The target is a DUF5133 domain-containing protein from Streptomyces, possibly just one domain of it. Its binding site is mostly helical and mixes nonpolar side chains with charged ones.

Target sequence: MPSLLRELVERCERLRRRSAADSDPQTARELEEATYTLCVLTGTRQLDTALYVARRQLADSLVRHQPLRH

The binder is a nanobody, which starts as: QLQLQESGPGLVKPSETLSLTCTVSGGSISSSGDYWGWIRQPPGKGLEWIGHIDYRRSTSYNPSLENRVTISVDTSKNQFSLKLSSVTAADTAVYYCARFHIRSGSGDVSLVRGQGTLVTVSS

A model of the two together, with the target as the first chain:
């Protein structure tokens, strides 16, 4: 199931790689917007922190689909 | 043009249910690629994501709140809502409704928020 959080993480990672390889102003604007949105969703203020929290939330979602006392 | 407006009681008693509605104008709540959600900010603290619902009615909730939160949609009124049960003083915050948008194929991401409404939990 695709989710907003998964799509944002993938987009932020892709845009960061592209921005590091090429100083394109449009890529920088897209990264800034995606970063802000992910930070709002994760309650954080920086991209690296946002990615860490998001990945933890995605991992926890997978655990919840397999409850311990089935 | 897209506008989101929160409505609901500003004062809720402890142990009761906080209930808010977001009215959407200038856009359709049923558009694919859109997520409709709630964010809150306790006094003097940062923003906390509560949850969101997509056009297919699939919900995602903050794990710290998920046992108390329900988000629902009324497409005929172009509205979505928040119910947060069993509130305490820790739930006092400014509540914002929001649209998270990811445009397929372009990489565009945007966030639109309402103006916010203060909800106080007090006896």
């Amino acid at each position: 199931m695709p989710s907003l959080l998964r799509e944002l993480v993938e987009r932020c990672e892709r845009l960061r790689r592209r921005s590091a390889a090429d100083s394109d102003p449009q890529t920088a604007r897209e990264l800034e917007e995606a970063t802000y949105t992910l930070c709002v969703l994760t309650g954080t203020r920086q991209l690296d922190t946002a990615l860490y929290v998001a990945r933890r939330q995605l991992a926890d979602s997978l655990v919840r689909h397999q409850p311990l006392r089935h | 043009q897209l506008q989101l407006q929160e409505s609901g009681p500003g004062l809720v008693k402890p142990s009761e249910t906080l209930s808010l509605t977001c009215t959407v104008s200038g856009g359709s709540i049923s558009s694919s690629g859109d997520y409709w959600g709630w964010i809150r900010q306790p006094p003097g603290k940062g923003l906390e994501w509560i949850g969101h619902i997509d056009y297919r009615r699939s919900t995602s909730y903050n794990p710290s709140l998920e046992n108390r939160v329900t988000i629902s949609v009324d497409t005929s009124k172009n509205q979505f809502s928040l119910k947060l049960s069993s509130v305490t003083a820790a739930d006092t915050a400014v509540y914002y409704c929001a649209r998270f948008h990811i445009r397929s194929g372009s990489g565009d991401v945007s966030l639109v928020r309402g103006q916010g409404t203060l909800v106080t939990v007090s006896s």

Residues are numbered sequentially along each chain, not by an antibody scheme. Each variant edits the baseline, the best binder so far. All structures and outcomes here are computed rather than measured.

## Variant 1

Is I102→W likely to harm binding?

Yes, it is likely harmful. In the binder's CDR3 loop, I102 rests against target L4, E7 and L8. With tryptophan there, no reliable binding pose emerges, perhaps because the double ring is too bulky.

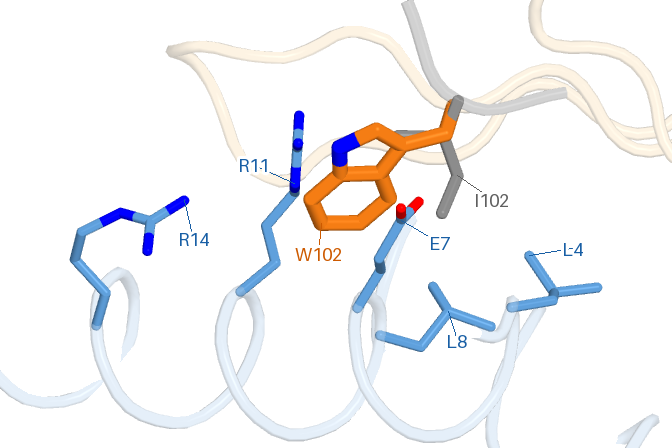
I102→W overlaid on the earlier pose near target L4, E7 and L8, with the old side chain gray, the new one orange and target residues blue. Each close-up shows one of several predicted models, with close polar atoms joined by dashes; the description keeps to bonds found in a majority of the models.

## Variant 2

How does predicted binding shift, if at all, with Y35→I + I102→D?

It shifts downward. Y35, in CDR1, and I102 both touch target L4, and the variant cannot be placed with confidence. Aspartate may be unwelcome beside leucines and the target's acidic E7, though losing the tyrosine ring could also matter.

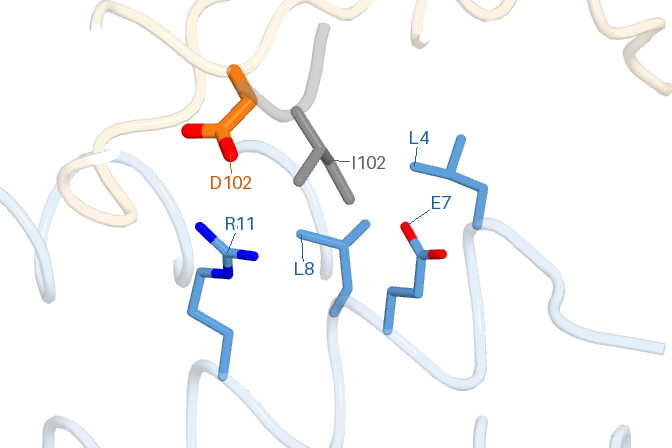
I102→D overlaid on the earlier pose near target L4, E7, L8 and R11.

## Variant 3

If built, would I102→L + D108→T be expected to beat the baseline at binding?

Most likely, yes, and both edits carry forward. L102 keeps target L4 and E7 but gives up L8. Where D108 only grazes target R11, T108 forms a backbone hydrogen bond to it. The loop may sit better, but neither edit can be credited alone.

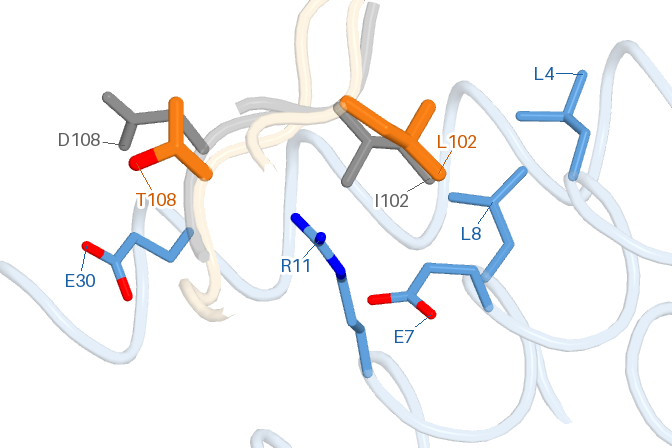
I102→L + D108→T with target L4, E7, L8, R11 and E30.

## Variant 4

Is S60→N + G105→A likely to hurt binding?

Yes, probably. In CDR2, N60 still touches target M1 but loses serine's hydrogen bond to its backbone. A105 loses glycine's faint contact with target R11. Binder R103 and T108 also lose their backbone bonds to R11, and V109 leaves target A34, suggesting that CDR3 may need glycine's flexibility.

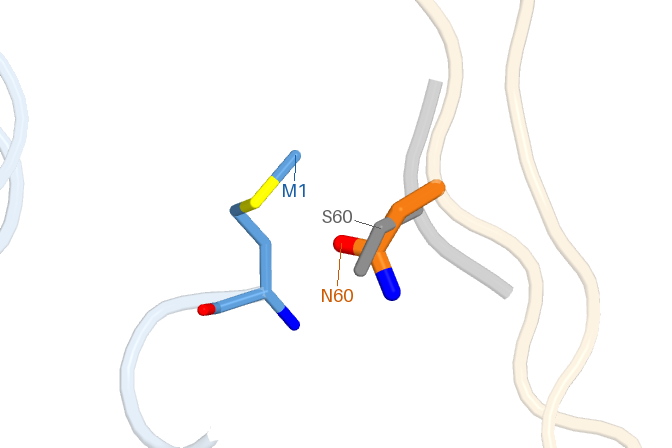
S60→N beside target M1.

## Variant 5

What happens to predicted binding with S60→L + R103→Q?

It falls sharply, leaving no dependable pose. In the baseline, S60 hydrogen-bonds to target M1, which a leucine side chain cannot do. R103 bonds to target R11 through its backbone, which glutamine could also do, so the contacts explain the drop only partly.

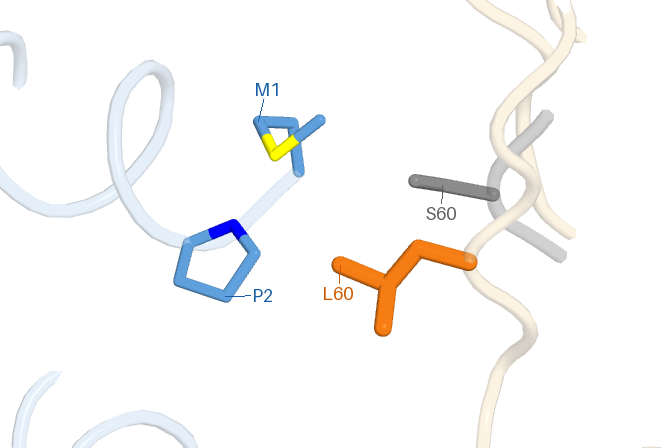
S60→L beside target M1 and P2.

## Variant 6

Would a binder with R103→D + L111→R outdo the baseline?

Probably not; it is predicted to fall far short. The baseline's R103 bonds to target R11, and L111 lies against target Y36 and V40. The variant has no convincing pose, plausibly because arginine brings charge to that nonpolar patch, though the charge reversal at 103 may contribute.

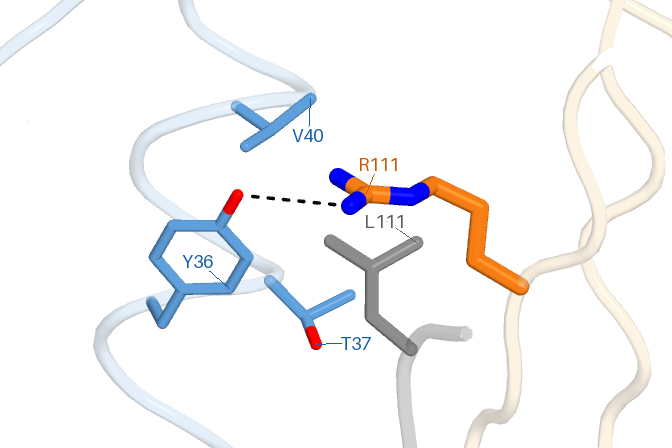
L111→R with target Y36, T37 and V40.

## Variant 7

Is F100→V likely to weaken binding?

No, it is predicted to help greatly, and it joins the baseline. F100 contacts target T37, V40 and L41, whereas V100 contacts L4 and T37. Elsewhere, binder L102 reaches target R11, T108 hydrogen-bonds to target E30, and L111 meets target T37. The smaller side chain seems to let CDR3 settle closer.

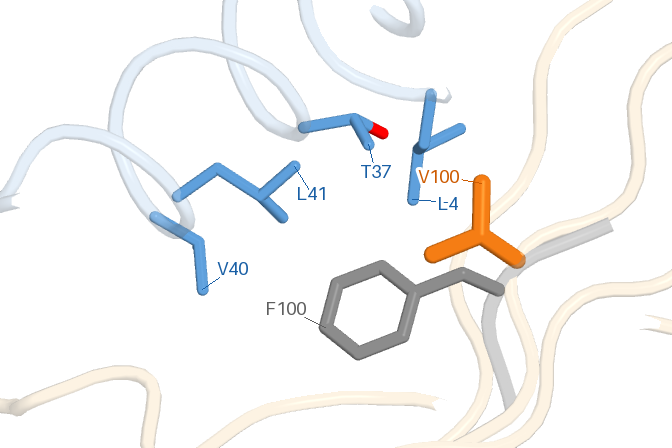
F100→V among target L4, T37, V40 and L41.

## Variant 8

Which way, if either, does Y35→F + V109→I move predicted binding?

It moves it down. F35 still touches target L4, and I109 adds target R11 to valine's contacts with L8, A34 and T37. However, binder S106 loses its backbone bond to R11. The larger isoleucine may nudge the loop, or the missing tyrosine hydroxyl may matter.

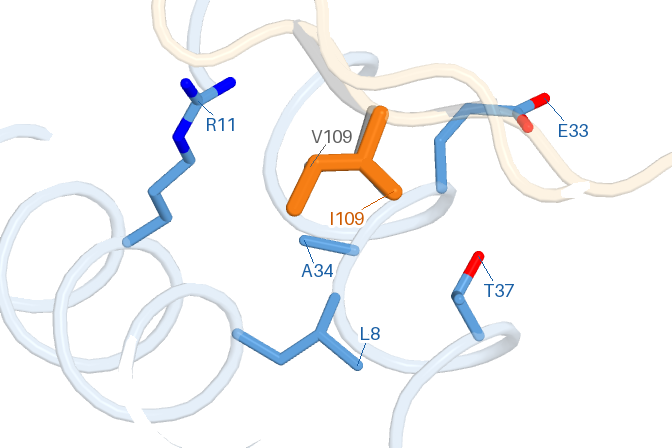
V109→I with target L8, R11, A34 and T37.

## Variant 9

Assuming Y35→M were built, would it be predicted to bind better than the baseline?

Probably not; it is expected to trail badly. Y35 leans on target L4, and methionine yields no trustworthy pose. A flexible nonpolar chain is apparently a poor substitute for the flat ring.

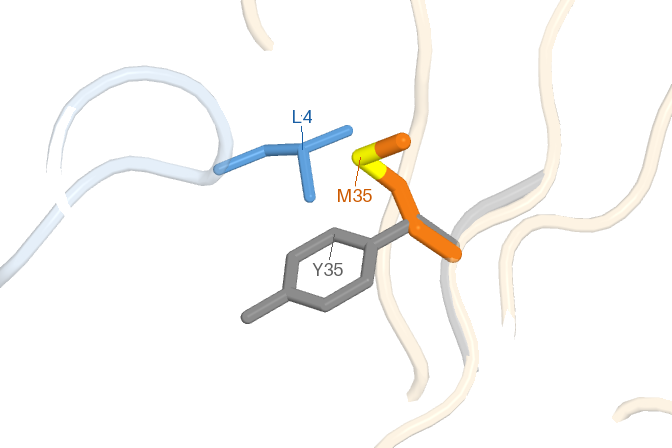
Y35→M overlaid on the earlier pose beside target L4.

## Variant 10

Is S60→L + Y61→R + R103→E likely to impair binding?

Yes, it likely does. Binder positions 60 and 61 have no lasting target contact before or after, and E103 keeps the backbone bond to target R11. Binder L102 does lose its contact with R11, hinting at an indirect effect that cannot be assigned to one edit.

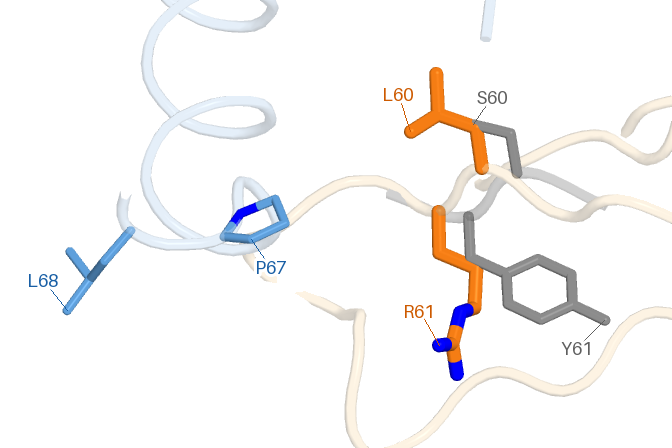
S60→L + Y61→R with target P67 and L68.

## Variant 11

How is binding expected to shift with Y35→R?

It is expected to drop steeply. Tyrosine's ring suits the nonpolar target L4 that it touches, while charged arginine presumably does not, and the modelled complex becomes uncertain.

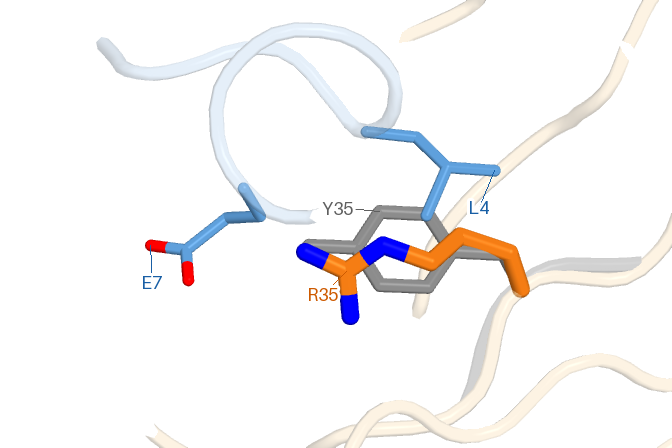
Y35→R overlaid on the earlier pose near target L4 and E7.

## Variant 12

If made, would S104→P + S106→D + G107→L be expected to surpass the baseline?

Most likely, yes, and all three edits are kept. G107 only brushes the target, whereas L107 nestles against its R11, R14 and L15, plausibly using the arginines' nonpolar stems. D106 retains serine's backbone bond to R11 but not to R14, and binder T108 loses its bond to target E30. Position 104 has no stable contact either way.

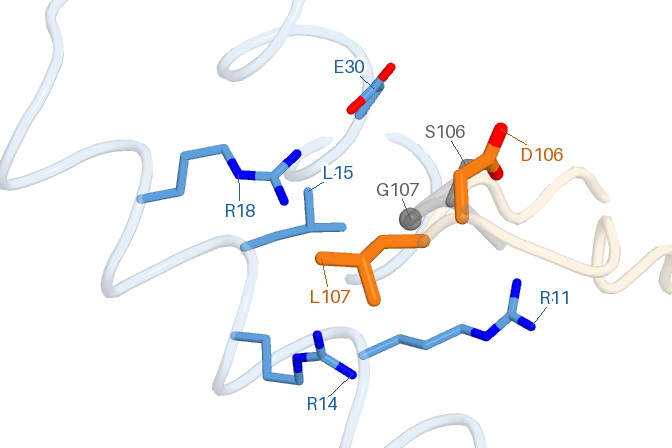
G107→L + S106→D with target R11, R14, L15, R18 and E30.

## Variant 13

Is L107→G likely to be harmful to binding?

Yes, likely harmful. Glycine trades leucine's packing against target R11, R14 and L15 for glancing contacts with R11 and E30. Binder V100 loses target L4, and D106 its bond to R11. New contacts from binder H52 and S60 to target M1 do not compensate. This lone reversal isolates leucine's contribution.

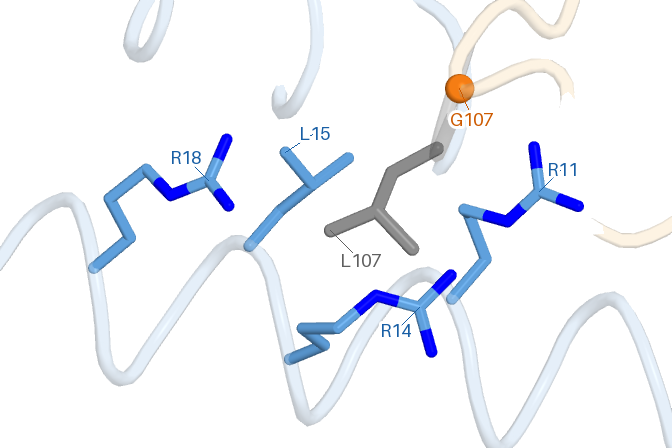
L107→G with target R11, R14, L15 and R18.

## Variant 14

Does predicted binding shift with D106→S + L111→E?

It shifts far downward. S106 preserves the backbone bond to target R11. L111 covers target Y36, T37 and V40, but E111 merely skims the first two. Despite new hydrogen bonds from binder T108 and R113 to target E30 and Y36, respectively, the lost nonpolar packing probably dominates.

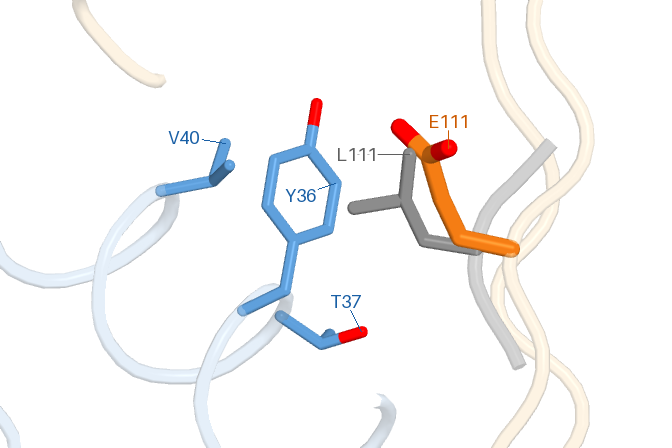
L111→E with target Y36, T37 and V40.

## Variant 15

Would Y35→R + R103→I + S110→D, once built, beat the baseline?

Probably not; it is predicted to lag far behind, with no credible pose. In the baseline, Y35 touches target L4, R103 bonds to target R11, and S110 grazes target E33 and T37. Y35→R is very costly alone, so it may be explanation enough.

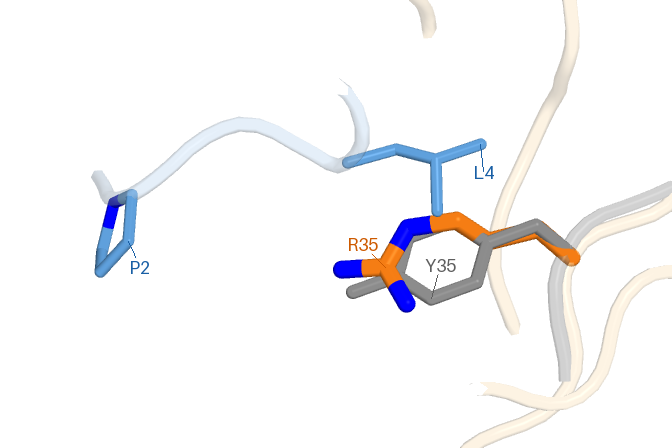
Y35→R overlaid on the earlier pose near target P2 and L4.

## Variant 16

Is Y35→V + H52→Y + L102→Y likely to damage binding?

Yes, likely severely. All three original residues meet target L4, and L102 also touches target E7 and R11. No firm pose is found, perhaps because valine leaves a gap while two new tyrosines crowd the area.

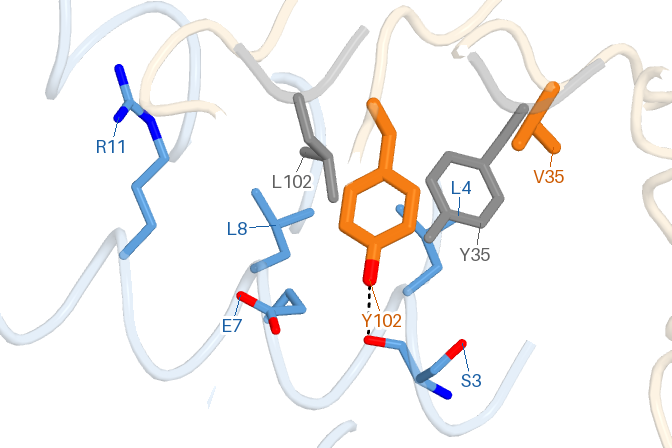
L102→Y + Y35→V with target S3, L4, E7, L8 and R11.

## What the predictions favor

The best design overall is variant 12: QLQLQESGPGLVKPSETLSLTCTVSGGSISSSGDYWGWIRQPPGKGLEWIGHIDYRRSTSYNPSLENRVTISVDTSKNQFSLKLSSVTAADTAVYYCARVHLRPGDLTVSLVRGQGTLVTVSS

It carries F100→V + I102→L + S104→P + S106→D + G107→L + D108→T, has a confidently modelled interface, and is predicted to bind far better than the start.

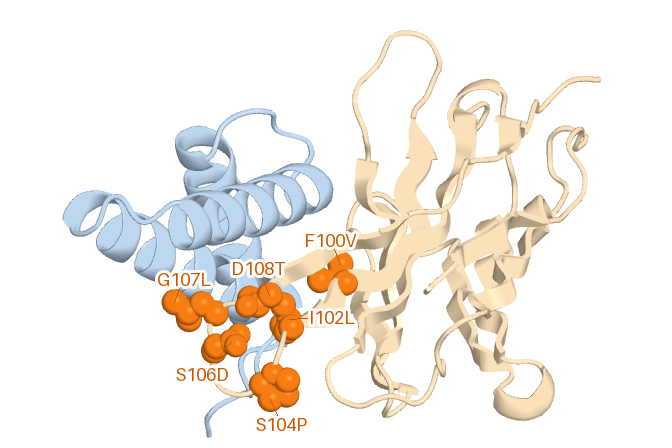
The final complex, with the target pale blue, the binder pale orange and side chains that differ from the start as orange spheres.

The predictions favor nonpolar packing by side chains of the appropriate size. Around target L4, that means tyrosine at binder position 35, a small valine at 100 and leucine at 102, alongside H52. Leucine at 107 covers target R11, R14 and L15, valine at 109 sits among target L8, R11, A34 and T37, and leucine at 111 covers target Y36, T37 and V40. The binder's unedited framework residues I39 and W49 extend this surface over target V40 and L41.

They also favor a CDR3 shape that offers target R11 backbone hydrogen bonds from positions 103, 106 and 108. They disfavor replacing Y35, bulky rings at 100 or 102, glycine at 107 and charge at 111. The evidence at 111 comes only from combined edits, as does the case for leaving S60, R103 and G105 alone.